Designing a minibinder against a Pseudomonas acyl carrier protein

The site on this Pseudomonas acyl carrier protein posed a problem of mixed chemistry: hydrophobic side chains lay among acidic ones on a largely helical surface. Burying nonpolar groups is generally favorable, but stripping water from a carboxylate is costly unless it finds a polar partner.

The target sequence was: MSSIMETVKGMLAKQLDMAEKDIKPESTVLSLGADSLDSVEFIMLIENAFNIEIQEEEIKQFRTVQNIVDYVSKSKN

The starting minibinder, 91 residues long, was: MLIRTLTADAEGNIFLFAISQDGEEYGIRVTPLSEPEPELRRMVIRAGQLMIIQVTMELPGEPFEAIVEKIKEDIKRFFEHQGYKDVKVTQ

In silico complex, binder last:
Amino acid sequence: MSSIMETVKGMLAKQLDMAEKDIKPESTVLSLGADSLDSVEFIMLIENAFNIEIQEEEIKQFRTVQNIVDYVSKSKN
Amino acid sequence: MLIRTLTADAEGNIFLFAISQDGEEYGIRVTPLSEPEPELRRMVIRAGQLMIIQVTMELPGEPFEAIVEKIKEDIKRFFEHQGYKDVKVTQ
């Protein structure tokens, strides 16, 4: 099935109405044009899909898609 | 910046709380019409917490009142996206 990276990219692509191929691991959510509403909805989708709660300090540190994937990977273990 | 608890229901009532910066507090309050379902309550609280974080990051250096108004607007939009109609967000 989909890897964590592919799952996260799919969610973000759907949220921002863009092609998955245009989302790179080094992309930042803000650089892709997300506003605060987009970001909140995206974060909640991640939390629900992976059954986690992302901490405030991690949210403030979310620079890239890779950072998000790394966080999710560590939280599931 | 201080984050308080938020609650909303399907009737569009949202509990908003004081958001403080430099000791100044601005309260956003919504009176509940009924006790919300557990899933809705959790979603409201989480969405509100996240919205405060994200709007504060989006509008650094803006007046506190502008940040509060943006938070109110985006919380309303969030719940409308979730399928709740006639959402009220007040202070």
């Amino acid at each position: 099935m989909s890897s964590i990276m592919e799952t996260v990219k799919g969610m973000l692509a759907k949220q921002l109405d863009m092609a998955e191929k245009d989302i790179k691991p080094e992309s930042t959510v803000l650089s892709l044009g997300a506003d605060s509403l987009d970001s909140v909805e995206f974060i909640m989708l991640i939390e629900n899909a992976f059954n986690i709660e992302i901490q405030e300090e991690e949210i403030k540190q979310f620079r890239t898609v890779q950072n998000i994937v790394d966080y999710v990977s560590k939280s599931k273990n | 910046m201080l984050i308080r608890t938020l609650t909303a229901d399907a009737e569009g009532n949202i509990f908003l709380f004081a958001i403080s910066q430099d000791g100044e507090e601005y309260g956003i309050r919504v009176t509940p019409l009924s006790e919300p379902e557990p899933e809705l309550r959790r979603m409201v609280i989480r969405a509100g917490q996240l919205m405060i974080i994200q709007v504060t990051m989006e509008l650094p250096g803006e007046p506190f009142e502008a940040i509060v108004e943006k938070i109110k607007e985006d919380i309303k939009r969030f719940f409308e996206h979730q399928g709740y109609k006639d959402v009220k967000v007040t202070q």

All structures, and all judgments of whether an edit helped, harmed or preserved binding, were computed rather than measured. Each variant was made from, and compared with, the current lead, initially the starting design. Residues belong to the binder unless identified as the target's.

The first variant combined Arg42Gln, Arg46Lys and Gln82Asp, and was a far poorer predicted binder. Arg46, on helix 1, had formed a salt bridge with target Glu47 and a hydrogen bond to the backbone of target Ile54, while the other edited residues made little or no contact. Losing arginine was thus a plausible cause, but the variant could not be placed reliably on the target.

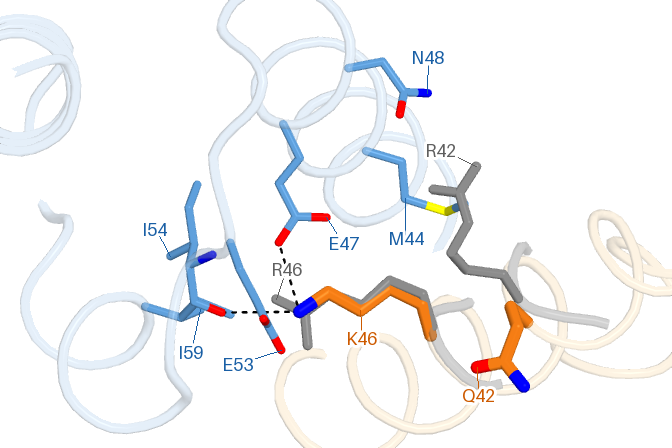
Arg46Lys and Arg42Gln, with old side chains gray, new ones orange, and target residues including Met44, Glu47 and Ile54 blue. The close-ups each come from a single predicted structure, whose polar contacts are dashed; only those that persist from model to model count as bonds in the text.

With Leu50His, Met57Ser and Phe78Tyr, predicted affinity decreased sharply. On helix 1, Leu50 had covered target Val40, Ile43 and Met44, and Met57 had rested against target Lys60. Phe78, on helix 2, had met target Leu37, Glu41 and Met44. No dependable complex emerged, perhaps because every edit added polarity to a packing surface.

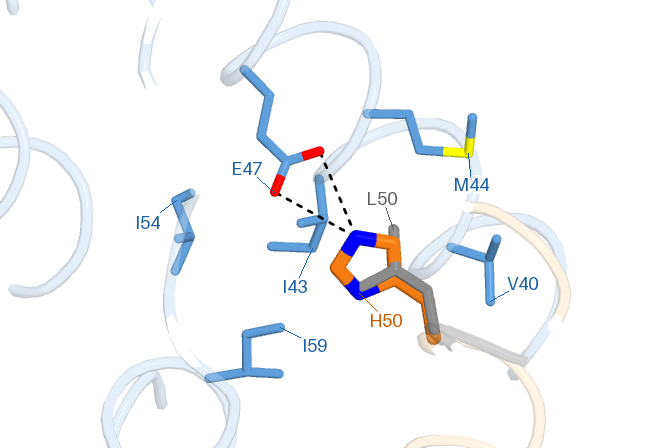
Leu50His beside target Val40, Ile43 and Met44.

Met51Val made the design less likely to bind, by the model. Methionine had reached from helix 1 to target Leu37 and Val40, whereas the shorter valine reached only the latter. Nearby, Gln54 lost its contact with target Val40, and Glu58 its hydrogen bond to target Ser36.

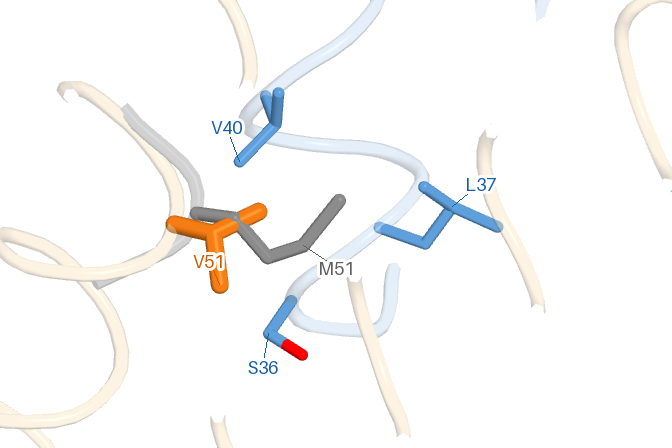
Met51Val with target Ser36, Leu37 and Val40.

Ser20Thr, Pro60Ala and Glu62Lys gave a better predicted binder, which became the current lead. Position 20 lay in strand 2 and the others in a loop. None touched the target consistently before or after, so the contacts did not explain the gain.

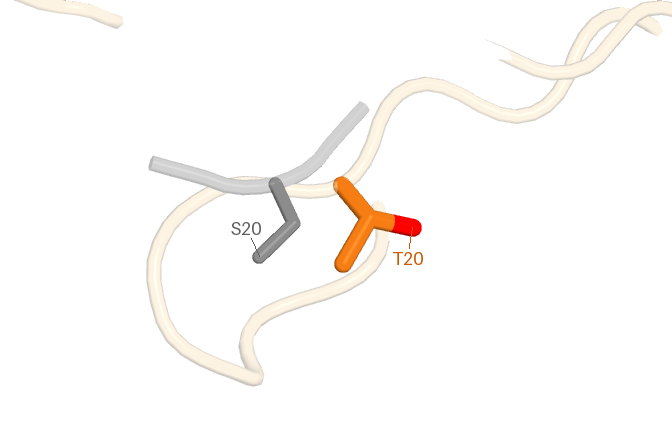
Ser20Thr, with no target residue near enough to draw.

Leu50Val alone caused a large decrease in predicted affinity. Valine still touched target Val40 and Ile43 but exchanged target Met44 for target Ile59. Arg46 also parted from target Glu53, and Gln54 from target Val40. Hydrophobicity was apparently insufficient here without leucine's reach and shape.

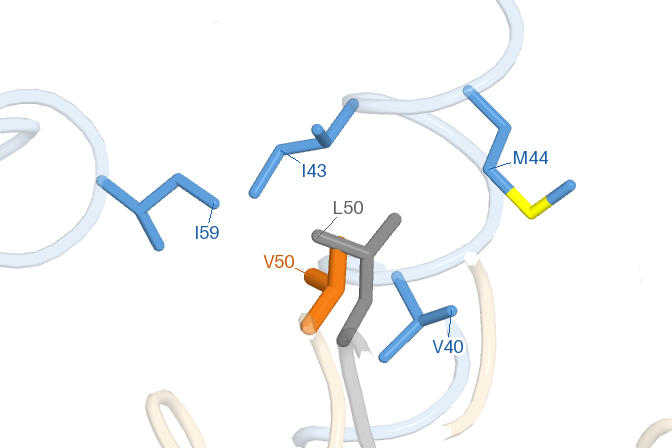
Leu50Val among target Val40, Ile43, Met44 and Ile59.

The variant carrying Met51Val, Glu58Thr and Asp74His was far less likely to bind, by the model. In the current lead, Met51 touched target Val40, Glu58 hydrogen-bonded to target Ser36, and Asp74 on helix 2 lay against target Leu37. Met51Val had already been unfavorable alone, but the new complex was too uncertain to show what each edit did.

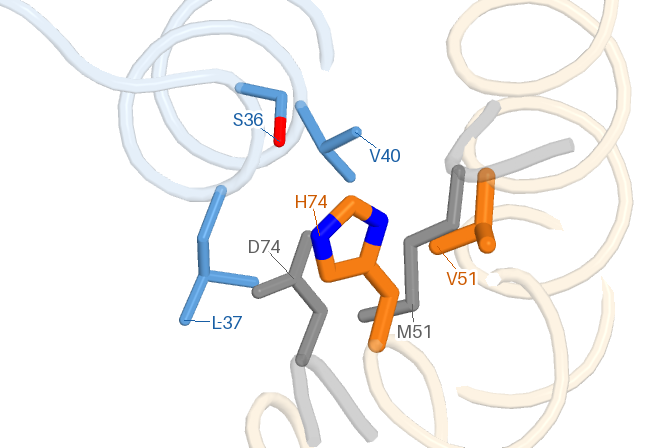
Asp74His and Met51Val near target Ser36, Leu37 and Val40.

Leu16Glu increased predicted affinity and was carried forward. Neither side chain at this strand 2 position engaged the target steadily. Elsewhere, salt bridges appeared between Glu25 and target Lys60 and between Lys70 and target Asp35, although Glu25 also approached the like charge of target Glu56, and Met51 and His81 lost some packing. The benefit was presumably indirect.

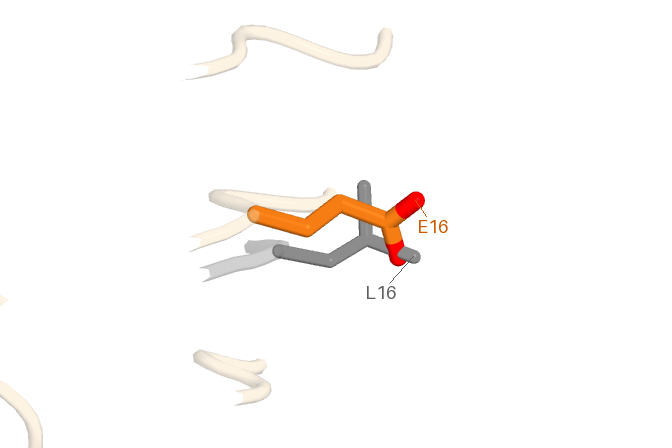
Leu16Glu, with no target residue within drawing range.

Gln54Val with Lys88Val produced a better predicted binder, and both edits joined the current lead. On helix 1, Val54 kept glutamine's contacts with target Ser36 and Val40 but dropped target Ser39. Met51 regained target Val40, while Glu25 withdrew from target Glu56 and Lys60, and Met43 eased off target Met44. Position 88, in strand 4, had no lasting contact. A compact nonpolar group may have suited target Val40, though neither edit was tested alone.

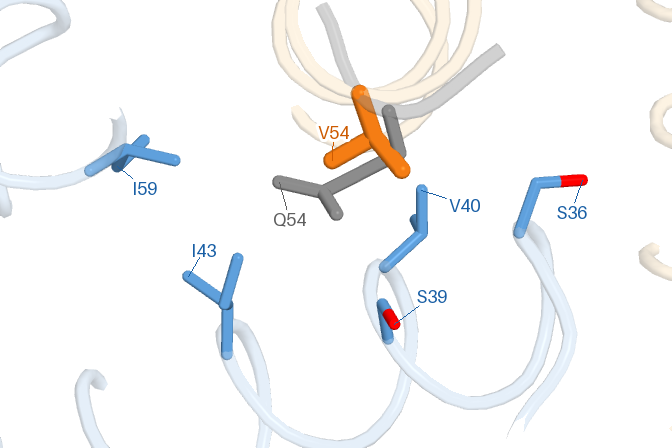
Gln54Val facing target Ser36, Ser39 and Val40.

Glu69Gln left predicted affinity essentially unchanged and was not kept. This helix 2 position stayed off the interface, and a renewed hydrogen bond from Glu58 to target Ser36 brought no evident benefit.

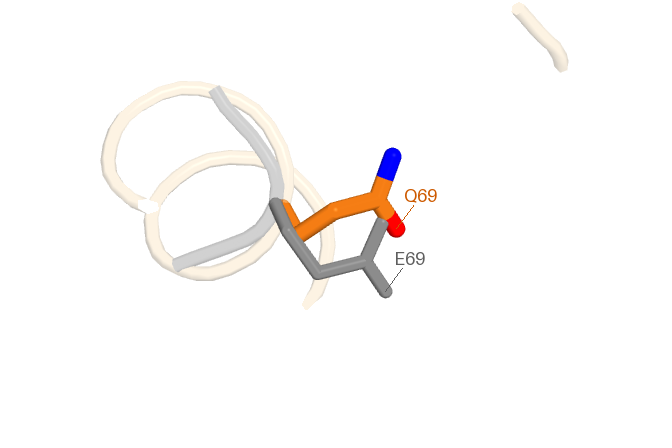
Glu69Gln, too far from the target for any of its residues to appear.

Arg46Gln together with His81Val made a much poorer predicted binder. Gln46 touched target Met44 and hydrogen-bonded to target Glu47, but the salt bridge and the bond to the target Ile54 backbone were gone. On helix 2, His81 had contacted target Leu37 and hydrogen-bonded to target Glu41, which valine only grazed. Either loss could have mattered.

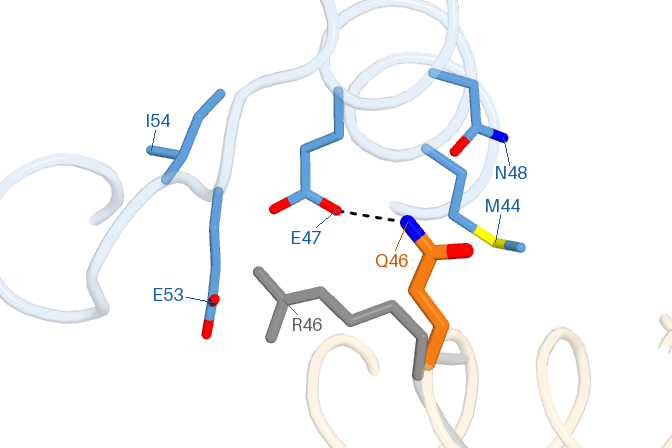
Arg46Gln with target Met44, Glu47, Glu53 and Ile54.

Predicted affinity decreased with Met43Ile. Methionine, on helix 1, had only brushed target Met44, whereas isoleucine settled against it, as did Arg46. Glu25 moved near target Glu56, a possible repulsion, but the contacts offered no clear explanation.

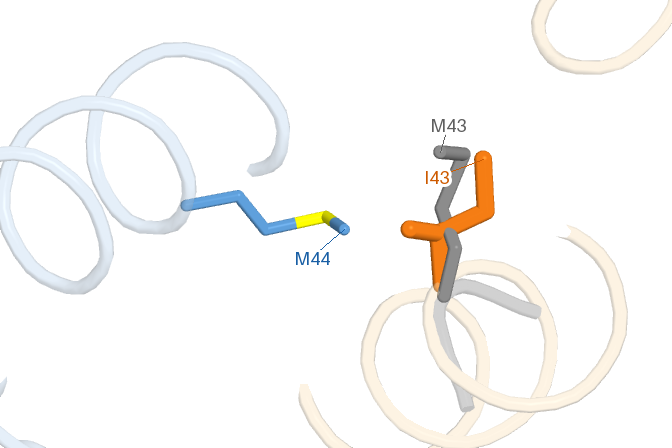
Met43Ile next to target Met44.

His81Arg was less likely to bind, by the model. Arginine retained the packing against target Leu37 and Glu41 and replaced histidine's hydrogen bond with salt bridges to target Asp38 and Glu41. Those pairings may not have repaid the cost of desolvating and immobilizing a long, charged side chain.

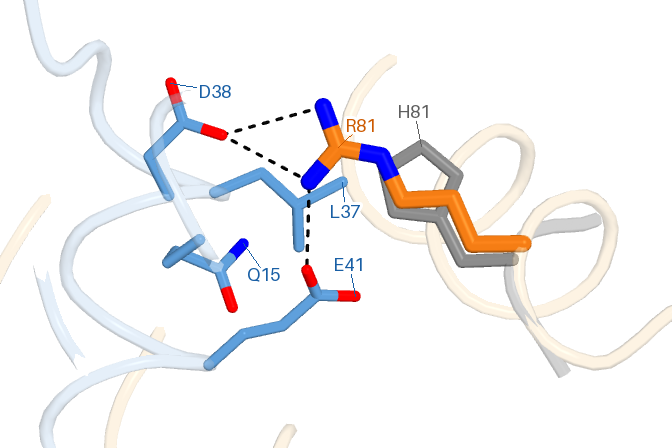
His81Arg near target Leu37, Asp38 and Glu41.

Lys70Arg, Asp74Asn and Val88Lys gave a comparable predicted binder, so the current lead stood. Position 70 still skimmed target Ser36, and position 88 remained out of contact. Asn74, like aspartate, hydrogen-bonded to target Ser36 and touched target Leu37, suggesting that this role needed no charge.

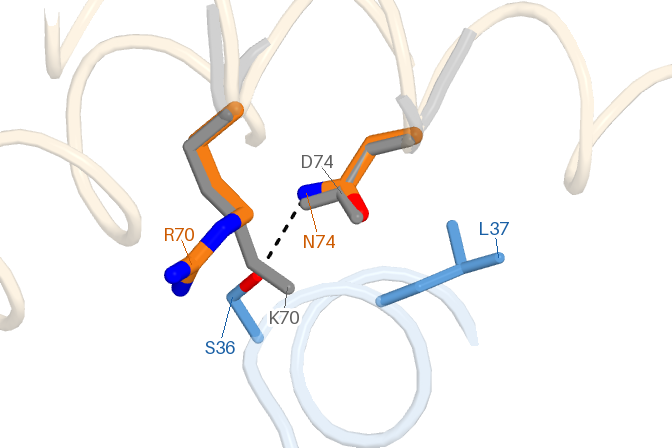
Asp74Asn and Lys70Arg beside target Ser36 and Leu37.

Combining Val54Thr, Met57Asn and Glu58Asn decreased predicted affinity. Thr54 added a hydrogen bond to the backbone of target Ser36, and Asn58 pressed closer to that serine, but Asn57 lost methionine's contact with target Lys60. The added polar contacts may not have offset the nonpolar surface removed from helix 1.

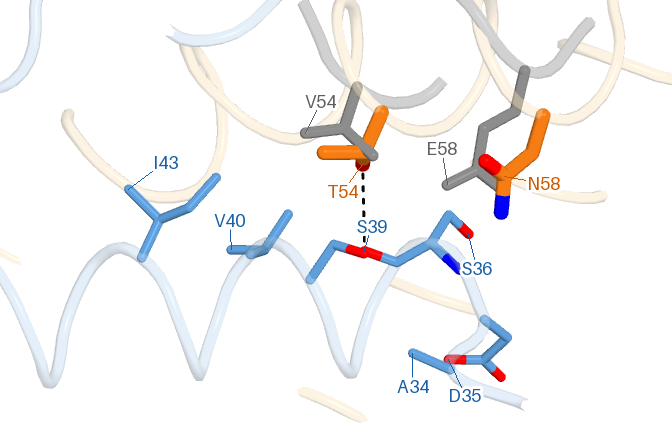
Val54Thr and Glu58Asn with target Asp35, Ser36, Ser39 and Val40.

By the model, Arg46Val, Arg77Val and His81Thr made binding far less likely. Val46 lost the salt bridge to target Glu47 and instead met target Ile43 and Ile59. On helix 2, Val77 kept target Leu37 but lost the bridge to target Asp35, and Thr81 disengaged. The binder shifted, pulling Ala47 and Leu50 off target Met44, while Arg42 paired with target Glu47 and Glu53. The original polar contacts had probably helped hold the hydrophobic face in register.

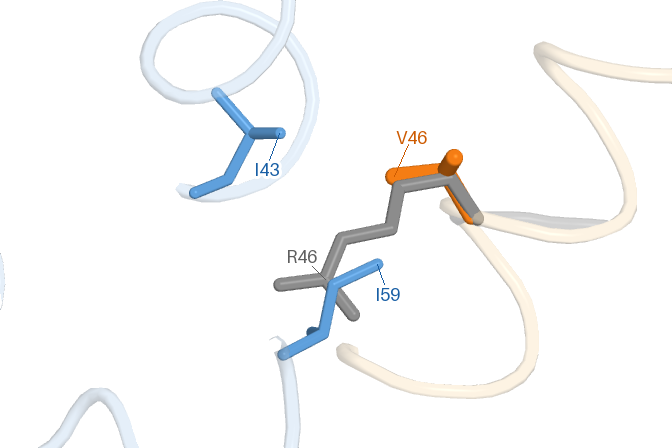
Arg46Val near target Ile43 and Ile59, with the old binder superimposed on the new pose.

Met57Asp was a poorer predicted binder. Methionine's packing against target Lys60 vanished, and aspartate formed no steady salt bridge in its place. The position seemed to use the lysine's hydrocarbon stem more than its charge.

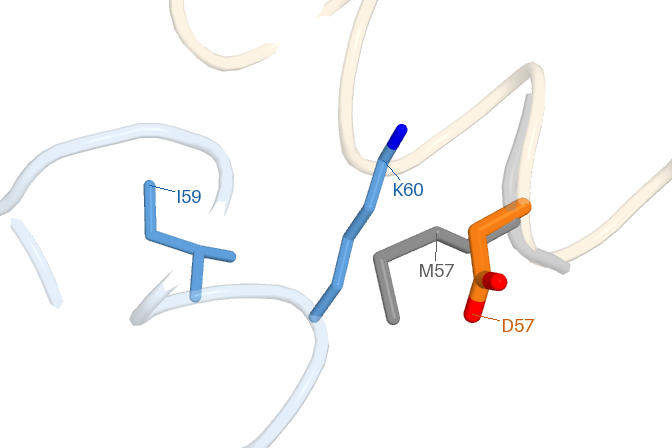
Met57Asp with target Ile59 and Lys60.

Ile53Thr and Phe78Arg together decreased predicted affinity. Thr53, on helix 1, still contacted target Glu56 and Ile59, and Arg78 kept phenylalanine's partners while adding a salt bridge to target Glu41. Polar side chains probably covered these surfaces less favorably, although the effects of the two edits could not be separated.

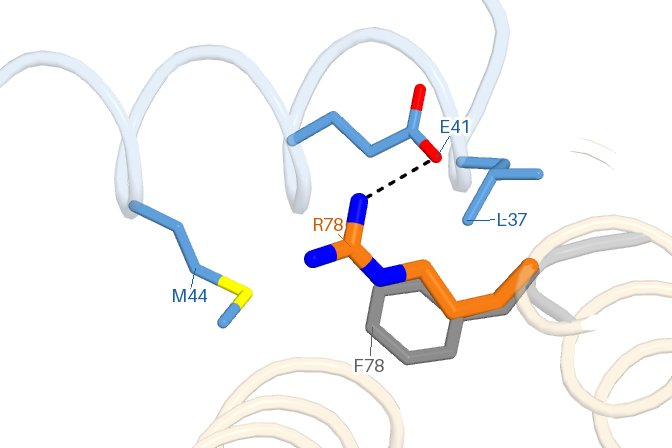
Phe78Arg against target Leu37, Glu41 and Met44.

Arg46Lys with Asp74Glu yielded a far poorer predicted binder. Lysine preserved the salt bridge to target Glu47 but lost target Glu53 and the backbone of target Ile54. Glu74 kept aspartate's contacts and added a hydrogen bond to the target Leu37 backbone, while Met51 slipped off target Val40. Arginine's broad guanidinium group, able to serve several partners at once, may have been what was missing.

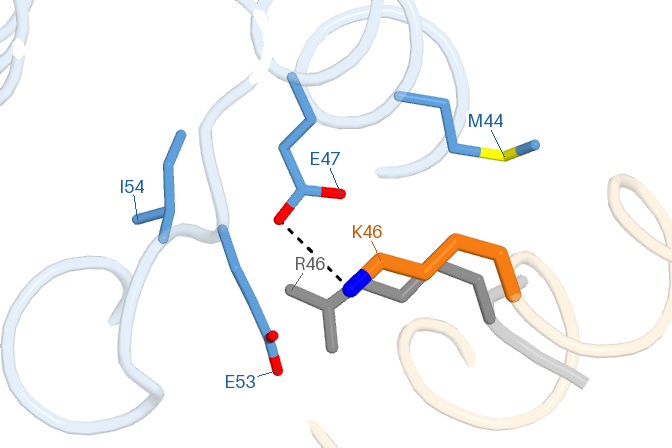
Arg46Lys beside target Met44, Glu47, Glu53 and Ile54.

The best design overall carried Leu16Glu, Ser20Thr, Gln54Val, Pro60Ala, Glu62Lys and Lys88Val. It was a far better predicted binder than the start, with a confidently modelled interface, although only position 54 among these touched the target steadily.

Its sequence was: MLIRTLTADAEGNIFEFAITQDGEEYGIRVTPLSEPEPELRRMVIRAGQLMIIVVTMELAGKPFEAIVEKIKEDIKRFFEHQGYKDVVVTQ

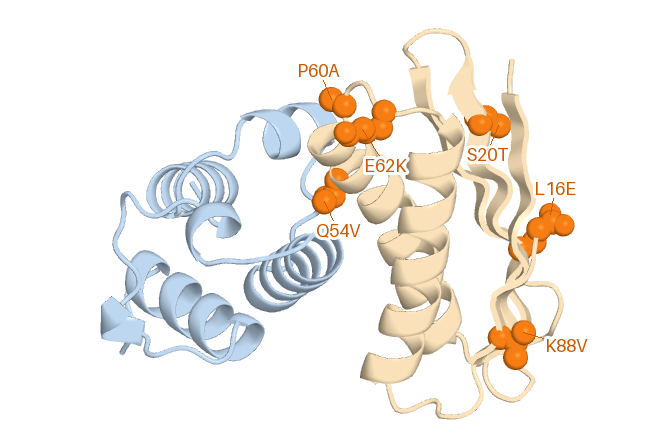
The whole final complex, with the target pale blue, the binder pale orange, and side chains that differ from the start as orange spheres.

The predictions favored a hydrophobic face on helix 1: Leu50 over target Val40, Ile43 and Met44, supported by Ala47, Met51, Ile53 and a compact Val54, with Met57 along target Lys60. From helix 2, the aromatic Phe78 covered target Leu37 and Met44. Around this core they favored specific polar partners: Arg46 for target Glu47 and the target Ile54 backbone, Arg77 for target Asp35, His81 for target Glu41, and aspartate or asparagine at position 74 for target Ser36. Every variant lacking Arg46 fared far worse, though each carried other edits too. The predictions argued against shortening Leu50 or Met51, making the packing positions polar, and adding a charge merely because an opposite one lay nearby.